# Designing a nanobody against an RPA family protein

The target is an RPA family protein from *Methanococcus voltae*, possibly a single domain of it.

Target sequence: MALTRSVGIRLPISEIRNGTYIETSGQWESNYIESEKYGKITRVVLYGIISSKYTNLVKEFSAYTIDDLTEEVRVVGFKGMSKIMNEFEKDDIVLIIGKVKKDKENEIYISPEIIKNVSIDNMILNTIENF

Starting nanobody, numbered sequentially along the chain: QVQLVESGGGLVQAGGSLRLSCTASGYILTIYLMAWYRQAPGKERELVAAIRLRGVKVYADSVKGRFTISRDNTKNTVSLQMDSLKPEDTAVYYCNAVIQLRGEPGLEQFWGQGTQVTVSS

Predicted starting complex, target first:
Amino acid sequence: MALTRSVGIRLPISEIRNGTYIETSGQWESNYIESEKYGKITRVVLYGIISSKYTNLVKEFSAYTIDDLTEEVRVVGFKGMSKIMNEFEKDDIVLIIGKVKKDKENEIYISPEIIKNVSIDNMILNTIENF
Amino acid sequence: QVQLVESGGGLVQAGGSLRLSCTASGYILTIYLMAWYRQAPGKERELVAAIRLRGVKVYADSVKGRFTISRDNTKNTVSLQMDSLKPEDTAVYYCNAVIQLRGEPGLEQFWGQGTQVTVSS
């Protein structure tokens, strides 16, 4: 079965911050971050430490801040993904696969699809390799 | 070149305390992370604690509440205060740092030679 989604790009969080978020027409392409080094970025693979966690059980909403030593980015999940996010704690080290988004305040965040525990060694290696 | 020099190891009775220190020297532009790892005989090296440039700390579950990592960026020094020591804390403790050297575009990981901590019952 062929994939219908963009391939996740493994990159440092700083490249998400340094890129330019591009909003596209509805029938053209998904919104993306334009990066000189990585091109169009719609889905990312990030490693990082959960430096903050917020959960609202009533609204089924969870948010992390993830830090990979280069920069921080918010990760925001709803409903089923919020329940998955609640299983992790501040200071856990995670791999996150998800899509880049922009909120109403023009802040970049990640809409997660997969979250897994990883070792700090895996995070450090990823950050060194992609710096 | 970078050197990481550990100090403060030794022999201590269970329930006692030790303070480890590690100083990084060399042509350093930025130290992004300083950490302590440990390795007991016959076991894999494991993270004990890490502290990032922005102050966030990570601890292994086995040491939470007993160990405190701290960092002095003006001296490029990381310390590990180890309280309520247990025999299972016996290991060689290694300083680790993720550093961008002056004049280099990338990051590198550096290790100290280790300092022995022995906790007798």
């Amino acid at each position: 079965m062929a994939l219908t989604r963009s391939v996740g790009i493994r990159l440092p969080i700083s490249e998400i911050r340094n890129g330019t978020y591009i909003e596209t027409s509805g029938q053209w392409e998904s919104n993306y971050i334009e990066s000189e080094k990585y091109g169009k970025i719609t889905r990312v693979v990030l490693y990082g430490i959960i430096s903050s966690k917020y959960t609202n059980l009533v609204k089924e909403f969870s948010a992390y801040t993830i830090d990979d030593l280069t920069e921080e980015v918010r990760v925001v999940g709803f409903k089923g993904m919020s329940k998955i996010m609640n299983e992790f704690e501040k200071d856990d080290i995670v791999l996150i696969i998800g899509k880049v988004k922009k909120d109403k305040e023009n802040e970049i965040y990640i809409s997660p699809e997969i979250i897994k525990n990883v070792s700090i060694d895996n995070m450090i290696l990823n950050t060194i390799e992609n710096f | 070149q970078v050197q990481l020099v550990e100090s403060g190891g030794g022999l201590v009775q269970a329930g006692g305390s030790l303070r480890l220190s590690c100083t990084a020297s060399g042509y350093i532009l930025t130290i992004y992370l300083m950490a302590w790892y440990r390795q007991a005989p016959g076991k894999e090296r494991e993270l004990v604690a890490a502290i990032r440039l922005r102050g966030v700390k990570v601890y292994a579950d086995s040491v939470k509440g007993r160990f405190t990592i701290s960092r002095d960026n003006t001296k490029n020094t990381v310390s590990l205060q180890m309280d309520s020591l247990k025999p299972e804390d016996t290991a060689v403790y290694y300083c680790n740092a993720v550093i961008q050297l002056r004049g280099e575009p990338g990051l590198e990981q550096f290790w100290g030679q280790g300092t022995q901590v022995t906790v007798s019952s």

The structures and binding effects described here are computed, so they are plausible estimates rather than measurements.

## CDR3 and the target's C-terminal end

What happens when V98I and L107F enlarge two hydrophobic residues in the binder's CDR3? The result is expected to be a much weaker binder. Beforehand, V98 rests on the target's helical I124 and I128, and L107 lies against its F131. The mutant cannot be placed reliably on the target. Crowding is possible, but neither mutation can be singled out, and the starting sequence remains the working design.

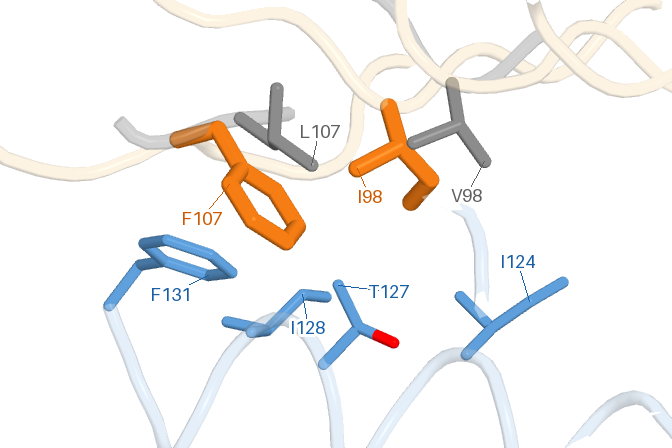
V98I and L107F near target I124, T127, I128 and F131, with old side chains in gray, new ones in orange and target residues in blue. Here and below, any dashes link polar atoms that lie close in one sampled model; the description keeps to bonds found in a majority of the models.

Does P105I, in the same loop, make a difference? It is predicted to be neutral. Proline and isoleucine both only graze the target's F131, which probably leaves little to gain or lose. The working design keeps proline.

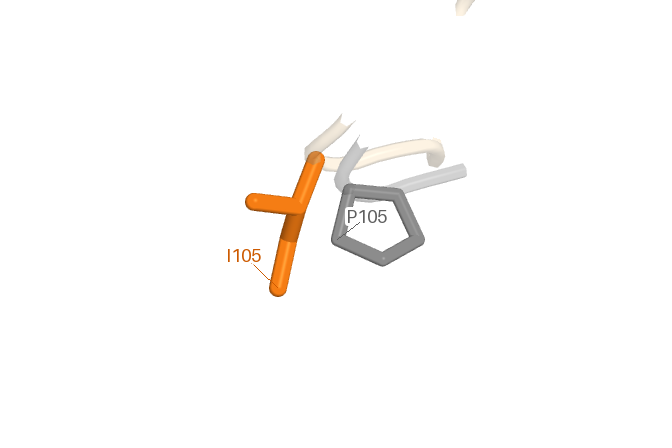
P105I, with no target residue close enough to be drawn.

## CDR2 and the target's strands and loop

How does V58M fare in CDR2? This is expected to be a stronger binder, and it becomes the working design. Valine contacts the target's I49, whereas methionine also reaches D91, I93 and I120. Its flexible, nonpolar chain plausibly covers these isoleucines better. Elsewhere, binder V98 picks up target L69, while framework Y37 loses its hydrogen bond to target D121.

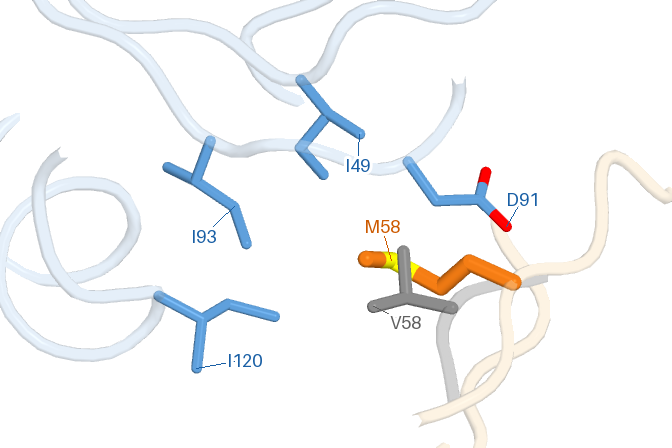
V58M with target I49, D91, I93 and I120.

What about L53Y in CDR2 together with E108Q in CDR3? The pair is predicted to be beneficial, and both mutations are carried forward. Leucine hardly reaches the target's L69, but tyrosine spreads across D67, L69, T70, E71 and E72. A ring with a polar tip may suit this mixed surface. Position 108 has no lasting contact before or after, yet it sheds a negative charge, so the credit cannot be assigned to tyrosine alone.

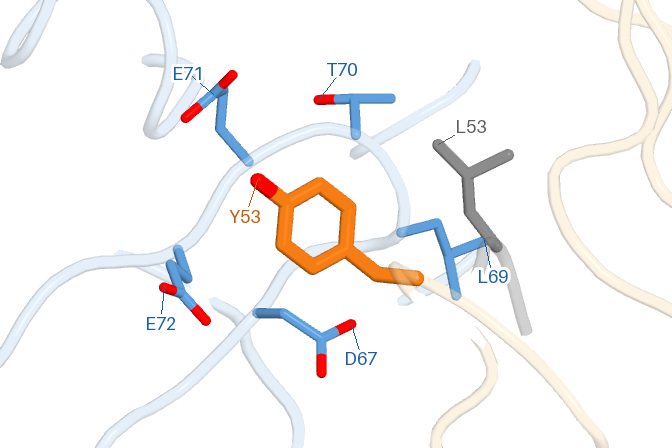
L53Y with target D67, L69, T70, E71 and E72.

Can the binder take a shorter side chain through R52T? The mutation is predicted to be deleterious and is dropped. Arginine forms a salt bridge with the target's D67 and lies along I49 and L69; threonine retains only L69. Binder R54 takes over the salt bridge, but Y53 slips off D67 and L69. In this setting, the rearrangement apparently fails to repay the lost contacts.

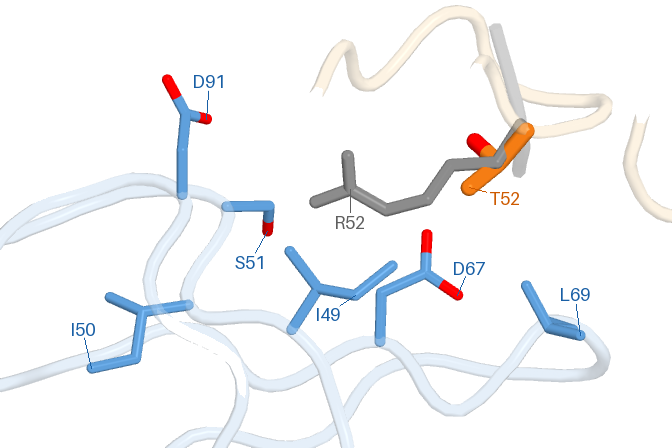
R52T with target I49, I50, S51, D67, L69 and D91.

And if V56A trims a nearby CDR2 residue? A weaker binder is expected, so valine stays. It only brushes the target's S51, and alanine makes no consistent contact. However, binder R52 and Y53 also sit less closely against target D67, suggesting that valine helps position its neighbors.

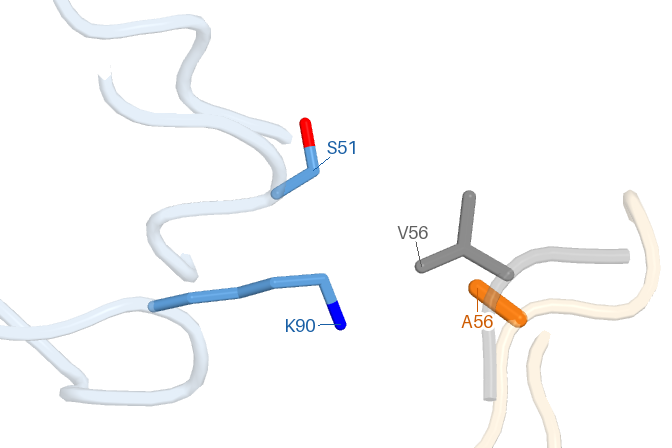
V56A with target S51 and K90.

What follows from combining Y32F in CDR1 with the reversion Y53L? Together they are predicted to be deleterious, and neither is kept. Phenylalanine preserves tyrosine's contacts with the target's L69, T70 and F131, while leucine gives up the whole stretch that Y53 covers. That loss is the more visible explanation, although the missing hydroxyl at 32 could also matter.

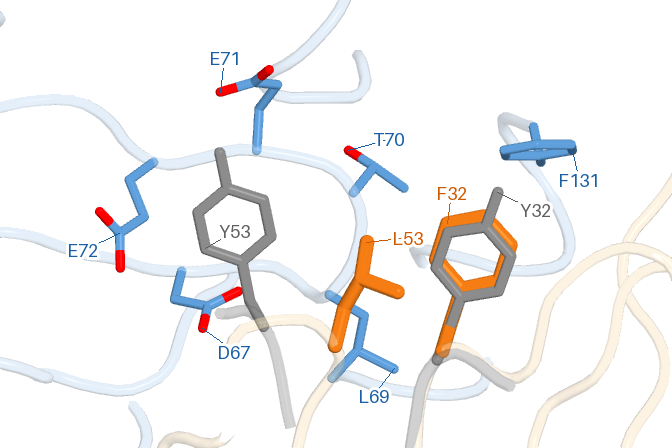
Y32F and Y53L with target D67, L69, T70, E71, E72 and F131.

Does the side chain matter in Y59N, at the end of CDR2? The mutant is expected to be a weaker binder, leaving the working design unchanged. Y59 hydrogen-bonds to the target's D91 through its own backbone, whereas N59 scarcely meets D91. Binder Y32, L33 and Y53 lose contacts too. The ring may help hold the backbone in place.

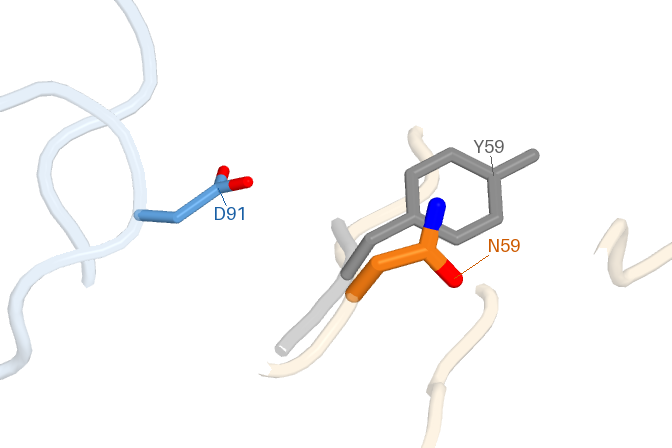
Y59N with target D91.

How does R52T behave when paired with M58T? The combination is predicted to be neutral and is not adopted. In place of arginine's salt bridge, T52 now hydrogen-bonds to the target's D67, which also pairs with binder R54. T58 keeps methionine's contacts with target I49 and D91, touches I93 and adds a hydrogen bond to the D91 backbone. Since R52T alone fares worse, T58 appears to compensate, perhaps because the two short side chains let CDR2 settle differently.

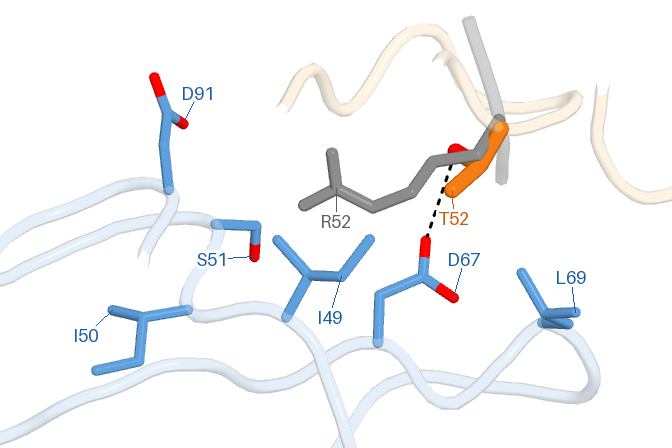
R52T with target I49, I50, S51, D67, L69 and D91.

## The binder's loops in combination

What do Y32N, R52E, Y53Q and G106L do together? Predicted binding becomes much weaker, and all are discarded. E52 puts a negative charge beside the target's D67, turning an attraction into a likely repulsion. N32 and Q53 each hydrogen-bond to the backbone of target L69, but the broad contacts of both aromatic rings disappear. L106 leans on target F131, which glycine only skims, while binder Q100 loses it. The charge reversal is a natural suspect, though this trial does not isolate it.

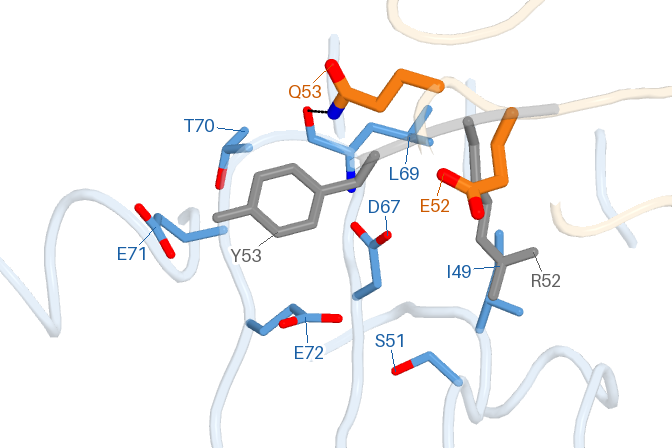
R52E and Y53Q with target I49, S51, D67, L69, T70, E71 and E72.

Suppose R52T and M58T are joined by Y53L and L101R: how does the design respond? It is expected to be a stronger binder, and all four mutations enter the working design. T52 again hydrogen-bonds to the target's D67, and T58 to the D91 backbone while contacting I49 and I93. Binder R54 pairs with D67 and bonds to the L69 backbone, and Y37 regains target D121.

Because the threonines alone are neutral, the gain seems to need Y53L, L101R or both. Neither L53 nor R101 holds a steady target contact, so the contacts do not settle why. Tyrosine may be dispensable once R54 occupies the acidic loop, or the added positive charge may help at a distance.

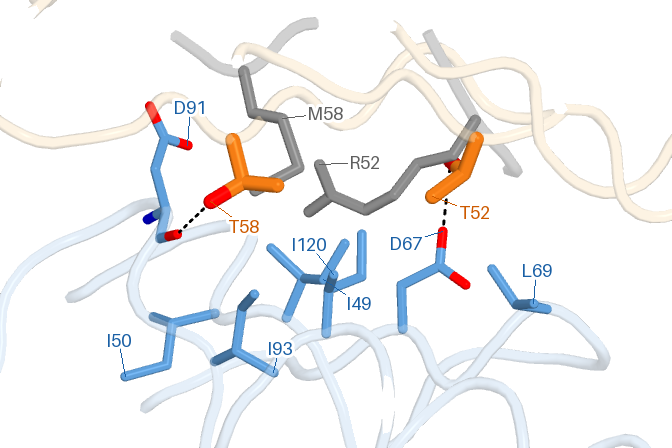
R52T and M58T with target I49, I50, D67, L69, D91, I93 and I120.

## Around the target's F131 and D67

How is a charge at the CDR3 contact received, as in L107D? It is predicted to be deleterious, so leucine stays. Aspartate still lies against the target's F131, but a carboxylate is probably a poor partner for that nonpolar ring. Binder Q100 also loses touch with F131.

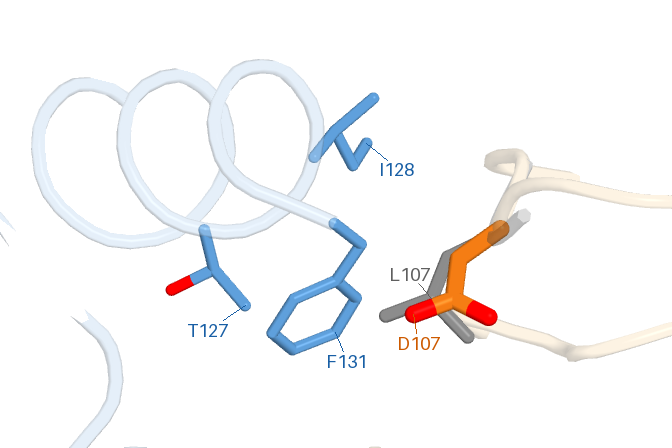
L107D with target T127, I128 and F131.

What does R54T do in the current CDR2? It gives what is expected to be a weaker binder, and arginine is retained. R54 forms a salt bridge with the target's D67, hydrogen-bonds to the backbone of L69 and T70, and lies along E71 and E72. Threonine manages only a hydrogen bond to D67, while binder T52 loses its own. Arginine's reach and charge seem to hold this network together.

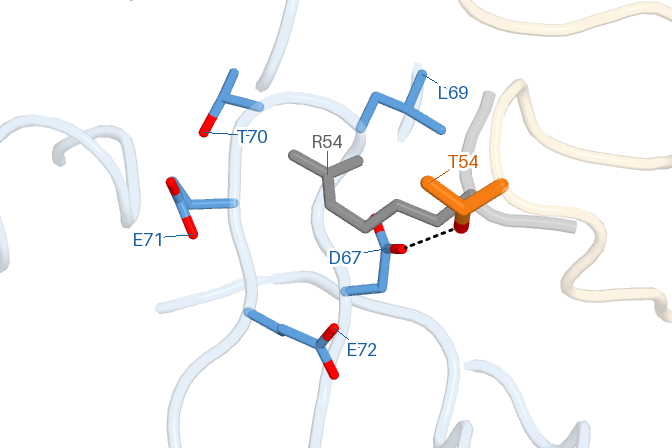
R54T with target D67, L69, T70, E71 and E72.

Does P105L behave differently from the earlier isoleucine? It too is predicted to be neutral, and proline remains. Leucine, like proline, has only a glancing contact with the target's F131, consistent with a position on the fringe of the interface.

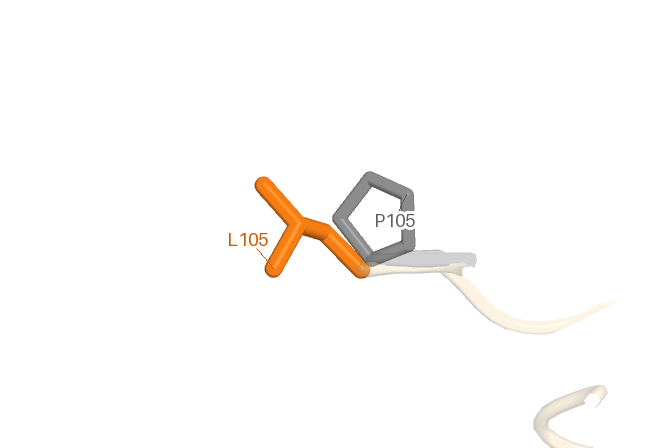
P105L, with no target residue near enough to show.

What does L107F do on its own? The mutation is predicted to be deleterious and is set aside. Phenylalanine keeps the target's F131 and adds T127, but binder Y32 and Q100 both lose F131. The larger ring may displace these neighbors. That fits the first trial, although the different background leaves the role of V98I unresolved.

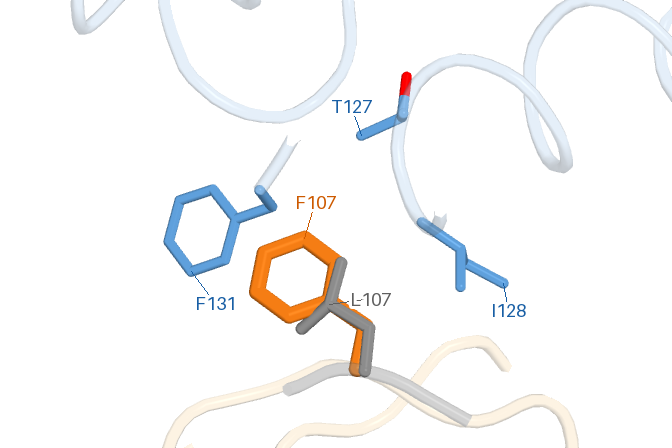
L107F with target T127, I128 and F131.

## The whole interface

The best design overall comes from the trial combining R52T, Y53L, M58T and L101R. It differs from the start by R52T, V58T, L101R and E108Q, and is expected to be a much stronger binder, with a confidently modelled interface.

Final sequence: QVQLVESGGGLVQAGGSLRLSCTASGYILTIYLMAWYRQAPGKERELVAAITLRGVKTYADSVKGRFTISRDNTKNTVSLQMDSLKPEDTAVYYCNAVIQRRGEPGLQQFWGQGTQVTVSS

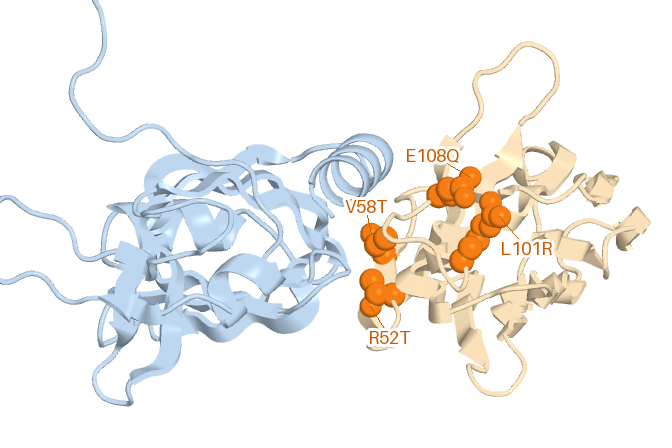
The final complex, with the target in pale blue, the binder in pale orange and side chains that differ from the start as orange spheres.

Against the target's acidic D67, E71 and E72, the predictions favor a long, positive side chain at binder position 54, supported by threonine at 52. That threonine is favored only in company with T58, whose methyl group suits target I49 and I93 and whose hydroxyl can bond to the D91 backbone. With arginine at 52, the preferred design instead has methionine at 58 and tyrosine at 53. V56 and Y59 appear worth keeping as supports.

Around the target's F131, the predictions favor a medium-sized hydrophobic residue at binder position 107, leaving room for Y32 and Q100. Binder L33 and V98 cover target I124, while framework Y37 and L47 cover I120. Position 105 tolerates the hydrophobic replacements tried without gaining from them.

The predictions argue against shortening R54 or V56, replacing Y59 with asparagine, and putting a negative charge or a bulky ring at 107. An acidic residue beside target D67 also looks unwise, though that evidence comes only from a combination of mutations.